The target was a PIN domain-containing protein from Cyanobacteriota: MVDLYILDTDCVSLILYNQPQLIANTAKHQVAITIVTVQELFNGWVNRINDTSQINNLPQLYSKFWTTVKYLQTMEILDFTPEADHCLKQLLTNNPPLRKNRLQKDMRIGAIALSIGATVVTRNQKDFTQIPRLKIEDWTL

The starting binder was a nanobody: QVQLVESGGGLVQAGGSLRLSCAASGSLADYENVGWYRQAPGKQRELVAAISLIGVIVYADSVKGRFTLSRDNAKNTVYLQMNSLKPEDTAVYYCNVKRRRHYWGQGTQVTVSS

Predicted complex (target, then binder):
């Protein structure tokens, strides 16, 4: 059985820009992202494209969005399963401070990881270390 | 299923040059990353150079300024031009592409003699 590593949303940008420690580590391990990361990336582009100050920049914005779509086709993407949902509800019930709106996407990623025993790869250890029993690594060091 | 065939390795004296080639059976434009890794005897495989889906190229610090990665999408081939070779560059060089998982070539030996 091979350990599975879940890259958080910020790691996607680092891979695209070839951060050397990160891409070397992906060659050694089984990696995936989650559907929550897909959501975050799409929300980012939708928000930029809908920003009226960007009306004269649409070709560039849509080109970058299209590149994001192509990149996601190269990734293993994990679903938010009923098992992950159960983990999330237990996590938030038992840890009320983690209910903050700004943390919810990270809590969903962490819940997926907990539900399958995966390790989260992130540079944002501050938010993820608040999740009990979650294994966390930073592949940029 | 991806097939990668490396060529261009060999024996060369220090200060010399080699050009490695890797022909892929599929379109290189479909891969998140394309590049070269190397493994010296008794050491872990290490990144040498890679190009991302968005065209960003990275080099290991030990090869910057001496090695140049390039690709020809029409030929589905990636190249590593290795100049000013040193004995510590001696290794098996592996072509690598990534789509969901990493695919590796068979390796080509590069030996740099002093």
């Amino acid at each position: 059985m091979v350990d599975l590593y879940i890259l958080d949303t910020d790691c996607v940008s680092l891979i695209l820009y070839n951060q050397p420690q990160l891409i070397a580590n992906t060659a050694k391990h089984q990696v995936a992202i989650t559907i929550v990361t897909v959501q975050e990336l799409f929300n980012g582009w939708v928000n930029r494209i809908n920003d009226t100050s960007q009306i004269n920049n649409l070709p560039q914005l849509y080109s970058k969005f299209w590149t994001t779509v192509k990149y996601l086709q190269t990734m293993e993407i994990l679903d938010f399963t009923p098992e992950a949902d159960h983990c999330l509800k237990q996590l938030l019930t038992n840890n009320p401070p983690l209910r903050k709106n700004r943390l919810q996407k990270d809590m969903r990623i962490g819940a997926i990881a907990l539900s399958i025993g995966a390790t989260v790869v992130t540079r944002n250890q501050k938010d993820f270390t608040q999740i009990p029993r979650l294994k966390i690594e930073d592949w940029t060091l | 299923q991806v097939q990668l065939v490396e060529s261009g390795g060999g024996l060369v004296q220090a200060g010399g040059s080699l050009r490695l080639s890797c022909a892929a059976s599929g379109s290189l434009a479909d891969y998140e990353n394309v590049g070269w890794y190397r493994q010296a005897p008794g050491k872990q495989r290490e990144l040498v150079a890679a190009i991302s889906l968005i065209g960003v190229i990275v080099y290991a610090d030990s090869v910057k300024g001496r090695f140049t990665l390039s690709r020809d999408n029409a030929k589905n081939t990636v190249y590593l031009q290795m100049n000013s070779l040193k004995p510590e560059d001696t290794a098996v060089y592996y072509c690598n592409v990534k789509r969901r998982r990493h695919y590796w070539g068979q390796g080509t030996q590069v030996t740099v003699s002093s």

The site on the target was largely helical, taking in Ile15 to Val31 on one side and Thr67 to Glu76 on the other, with Asn18, His29, Gln30, Met75 and Glu76 in loops. Numbering is sequential along each chain, without an antibody scheme. All structures and binding effects were computed rather than measured. The starting nanobody could not be placed on the target with confidence.

One would have expected the Leu53Val mutant, in CDR2, to bind about as tightly as the start. Neither had a reliable pose, so no contact could be compared, and Leu53 stayed.

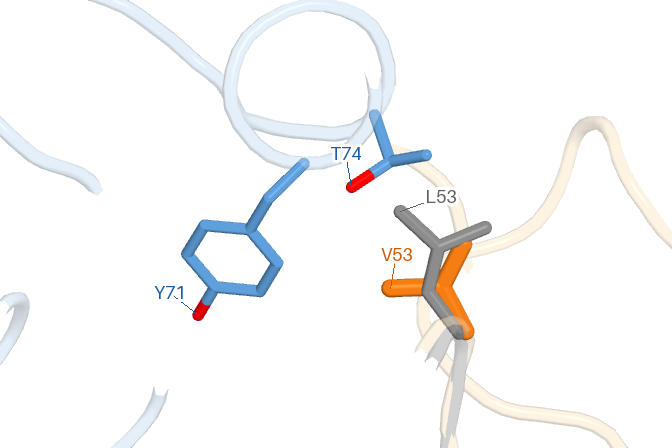
Leu53Val near target Tyr71 and Thr74, with the old binder laid onto the new pose, the old side chain gray, the new one orange and target residues blue. Throughout, dashed lines are the polar contacts of just the one model drawn; the text goes by what most predictions agree on, which may be fewer bonds.

The next mutant combined Ala50His in CDR2 with Arg99Asn in CDR3, and was predicted to be a weaker binder than the start. It added bulk at one position and removed a charge at the other, but with the pose still uncertain, neither could be blamed.

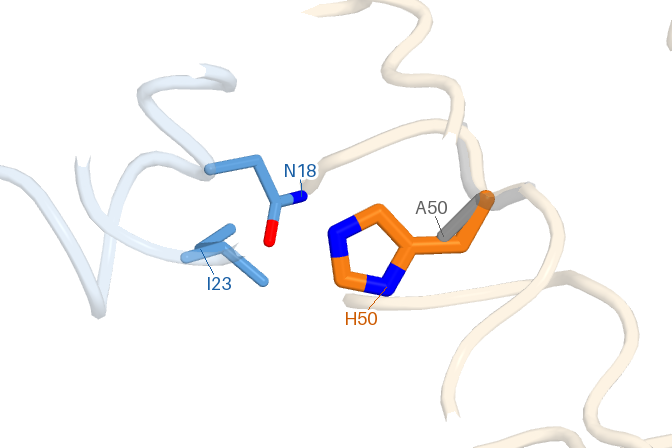
Ala50His near target Asn18 and Ile23, with the old binder laid onto the new pose.

For Asp30Ile with Glu32Phe, the computed verdict was impaired binding. Exchanging two CDR1 acids for hydrophobic residues produced no settled interface to interpret, and the start remained the best design so far.

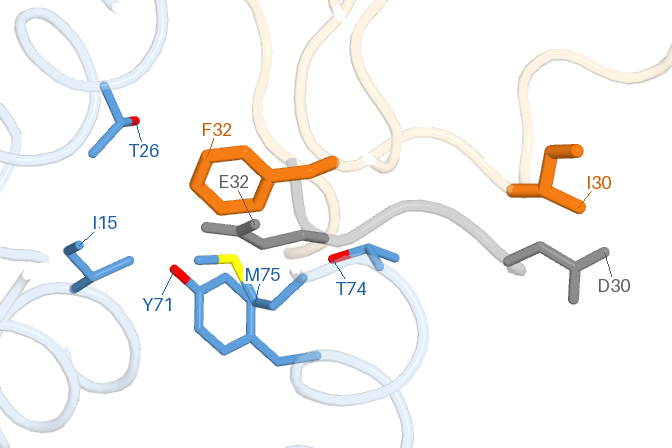
Glu32Phe and Asp30Ile with target Ile15, Thr26, Tyr71, Thr74 and Met75.

Swapping in Ile54Thr and His102Phe made the nanobody a far stronger predicted binder, and a confident pose appeared. In CDR2, Thr54 hydrogen-bonded to the target's Asn18, while in CDR3, Phe102 packed against the target's Ala27 and His29. Threonine keeps isoleucine's branched shape but offers a hydroxyl to the amide, and a phenyl ring suits an alanine methyl and a histidine ring. Either or both could have mattered, and the pair became the best design so far.

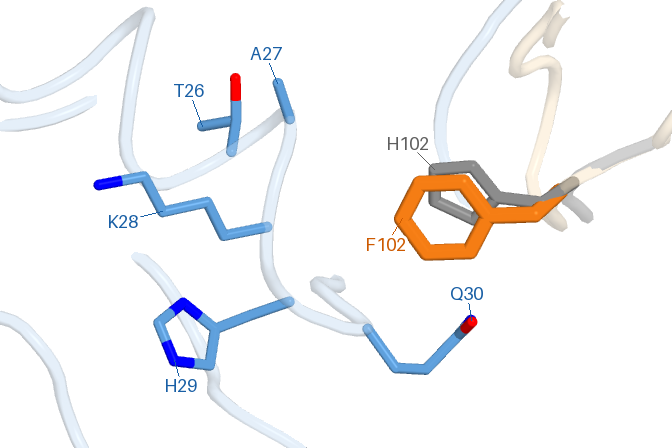
His102Phe beside target Thr26, Ala27, Lys28, His29 and Gln30, with the old binder laid onto the new pose.

Against that design, Val58Leu was expected to bind far more weakly. Val58, in CDR2, had rested on the target's Pro20 and Ala24, and with leucine the pose became unreliable. That helical surface probably left little room for a longer side chain.

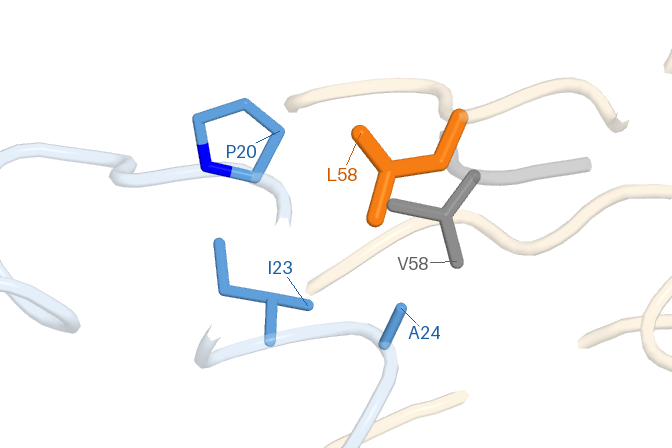
Val58Leu with target Pro20, Ile23 and Ala24.

Built on the same design, Tyr31Glu was predicted to be much the weaker binder. The CDR1 tyrosine had only grazed the target's Thr74, too little to explain why the mutant lost its defined pose. The ring may have supported the loop, or the new charge may have been unwelcome.

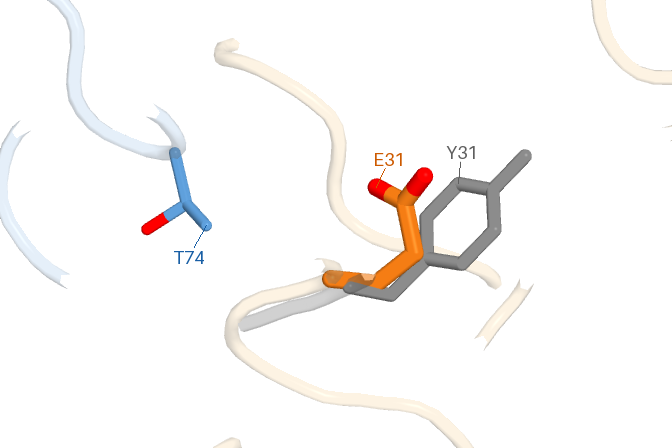
Tyr31Glu with target Thr74.

The prediction for Asp30Ser with Thr54Lys was severely impaired binding, again without a trustworthy pose. The binder's Asp30 had merely brushed the target's Thr74, whereas Thr54 had supplied the hydrogen bond to Asn18. A long, charged lysine would be a poor stand-in for that short hydroxyl, making it the likelier culprit, though the mutations were not separated.

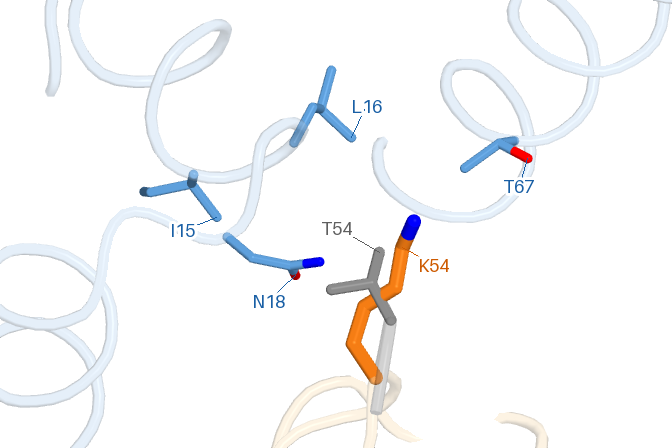
Thr54Lys with target Ile15, Leu16, Asn18 and Thr67.

Introducing Val56Pro and Arg100Lys left a weaker binder in the model. Val56, in CDR2, had packed on the target's Asn18 and Ile23, and proline kept only Asn18. Arg100, in CDR3, had lain against the target's Met75, hydrogen-bonding to the backbone of Gln73 and Met75 through its side chain and to Gln30 and Thr74 through its main chain. Lysine kept only the backbone pairing with Thr74, suggesting that charge alone could not replace the guanidinium group. Elsewhere, the binder's Glu32 gained packing on the target's Tyr71, while its Leu47 lost the target's Lys28.

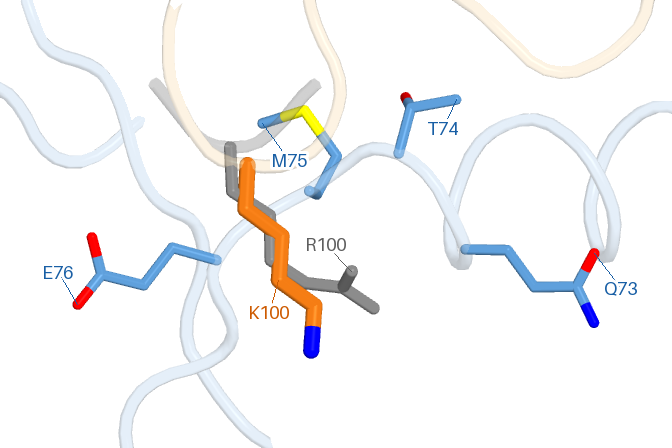
Arg100Lys with target Gln73, Thr74, Met75 and Glu76.

One would have expected Leu53Tyr with Val58Tyr to bind more weakly than the best design so far. Tyr53 met the same target residues as leucine had, Lys70, Tyr71 and Thr74, so its ring found no new partner. Tyr58 held the target's Ala24 but lost Pro20, consistent with that spot preferring something compact. The binder's Glu32 picked up the target's Met75, evidently without making up the difference.

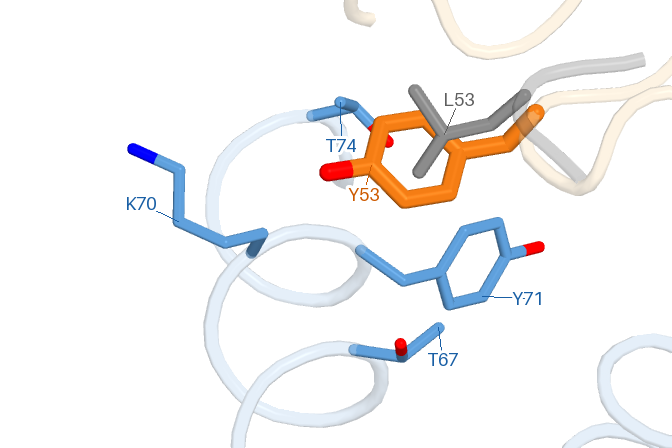
Leu53Tyr with target Thr67, Lys70, Tyr71 and Thr74.

The Ala29Leu mutant, in CDR1, was computed to be a far stronger binder and became the best design so far. Neither alanine nor leucine made a lasting contact with the target, so the interface did not explain the gain. Leucine may have settled the loop by packing within the nanobody.

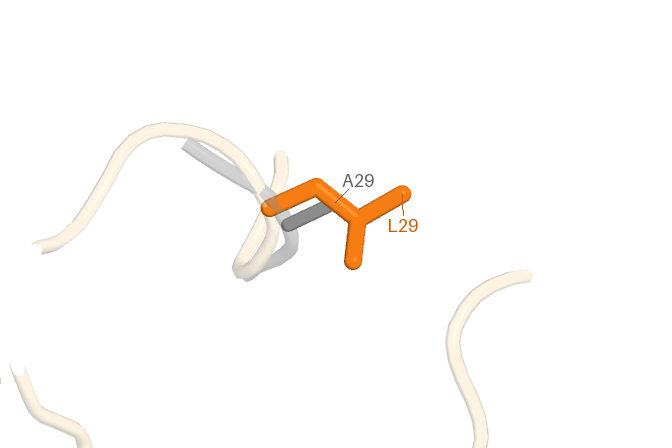
Ala29Leu, with no target residue close enough to be drawn.

For Tyr31His with Val56Ile, the modelled verdict was a large loss of binding. Tyr31 had again only skimmed the target's Thr74, and Val56 had packed on Asn18 and Ile23, but the mutant could not be placed reliably. Both side chains looked conservative as replacements, yet either could have been responsible, and both positions had featured in earlier losses.

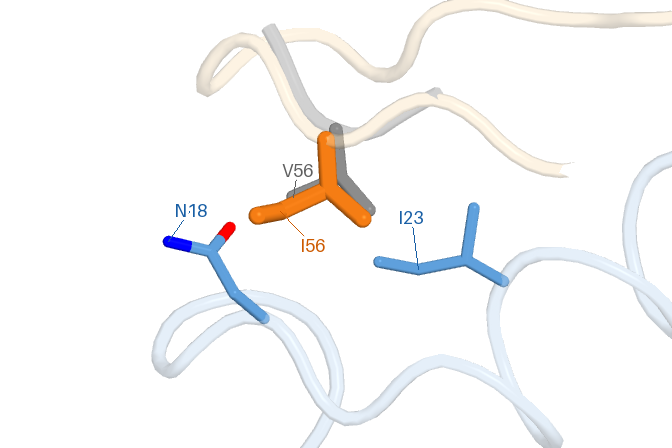
Val56Ile with target Asn18 and Ile23.

Putting in Leu29Tyr and Glu32Phe gave a far weaker predicted binder with no dependable pose. The binder's Leu29 had made no steady target contact, while its Glu32 had lightly touched the target's Thr26, Val31, Tyr71, Thr74 and Met75. A rigid ring might have crowded those neighbours, in keeping with the earlier Phe32 mutant, or tyrosine might have disturbed CDR1.

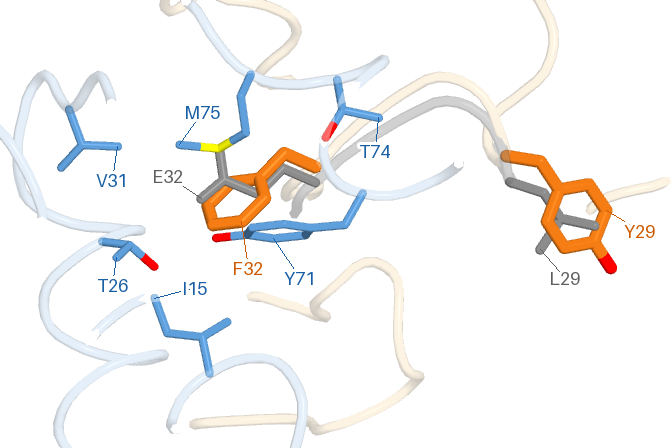
Glu32Phe and Leu29Tyr with target Ile15, Thr26, Val31, Tyr71, Thr74 and Met75.

The mutant carrying Asn33Leu and Gly55Leu was expected to bind more tightly, and it took over as the best design so far. In CDR1, Asn33 had hydrogen-bonded to the target's Thr26 and packed on Ala27. Leucine gave up the bond and kept the packing, perhaps as a better nonpolar match for alanine. Position 55, in CDR2, had no persistent target contact either way, but an indirect contribution could not be excluded.

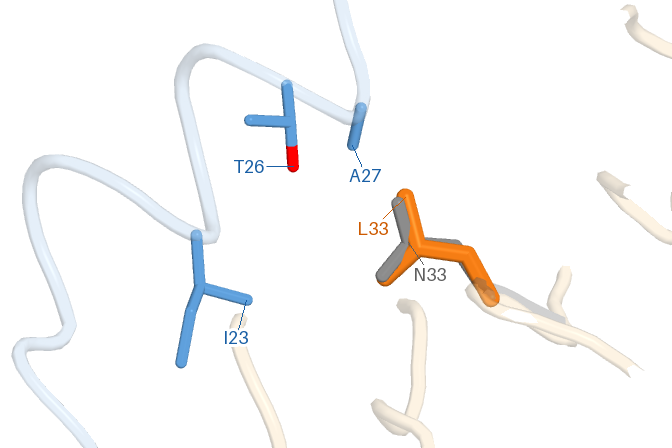
Asn33Leu with target Ile23, Thr26 and Ala27.

Made from that design, Thr54Ile with Phe102His restored two starting residues and was predicted to be far weaker. Ile54 packed on the target's Leu16 and Asn18 but could not form the hydrogen bond, and His102 made only glancing contact with Ala27 and His29. The binder's Arg100 also lost its main-chain bond to the target's Gln30. New packing of the binder's Glu32 and Leu47 on the target's Tyr71 and Ala24, respectively, did not compensate.

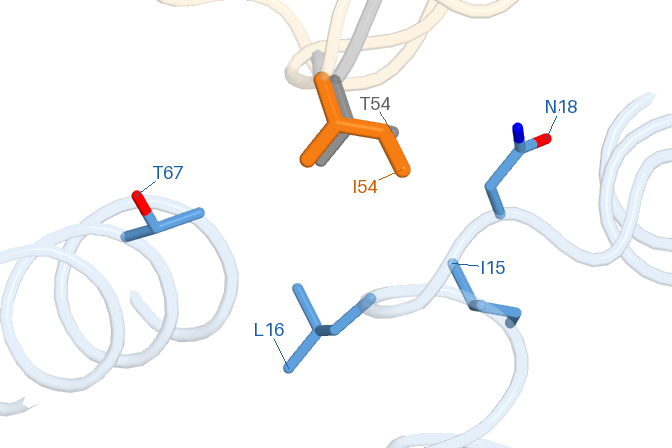
Thr54Ile with target Ile15, Leu16, Asn18 and Thr67.

For Leu33Asn with Thr54Ile, the computed verdict was heavily impaired binding. Leu33 had packed on the target's Ala27 and Thr54 had bonded to Asn18, and without them the pose was uncertain despite Phe102. Since Asn33 had been compatible with a confident pose before, suspicion fell mainly on the missing hydroxyl.

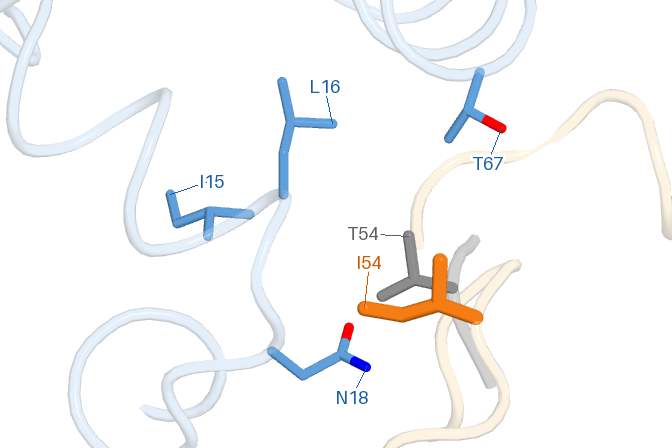
Thr54Ile near target Ile15, Leu16, Asn18 and Thr67, with the mutant laid onto the earlier design's pose.

The best design overall carried Ala29Leu, Asn33Leu, Ile54Thr, Gly55Leu and His102Phe, and had a confident interface and far stronger predicted binding than the start: QVQLVESGGGLVQAGGSLRLSCAASGSLLDYELVGWYRQAPGKQRELVAAISLTLVIVYADSVKGRFTLSRDNAKNTVYLQMNSLKPEDTAVYYCNVKRRRFYWGQGTQVTVSS

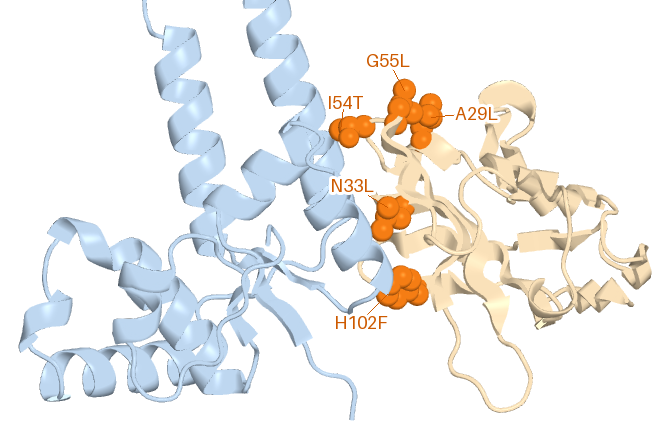
The final complex, with the target pale blue, the binder pale orange and side chains that differ from the start as orange spheres.

Taken together, the predictions favored a short hydrogen-bonding residue at binder position 54, facing the target's Asn18, and nonpolar cover for the target's Ala27 from Leu33, Phe102 and framework Leu47, with Phe102 also reaching His29. Compact valines at 56 and 58 suited the target's Asn18, Ile23 and Ala24, Ser52 also met Ile23, and Leu53 lay on Lys70 and Tyr71.

The modelled polar contacts went largely to the target's backbone: framework Tyr37 bonded to Ala27, Lys98 to Thr26 and His29, and Arg99 to Gln73. The binder's Arg100 bonded through its main chain to the target's Gln30 and Thr74 and packed on Met75 and Glu76, with Glu32 also against Met75.

Within the binder, the predictions favored keeping Leu29 and Tyr31, although neither had substantial target contact, and avoiding larger residues at 58. With less certainty, because these mutations came in pairs, they also argued against isoleucine or lysine at 54, phenylalanine at 32, histidine at 102, and replacing Val56 or Arg100.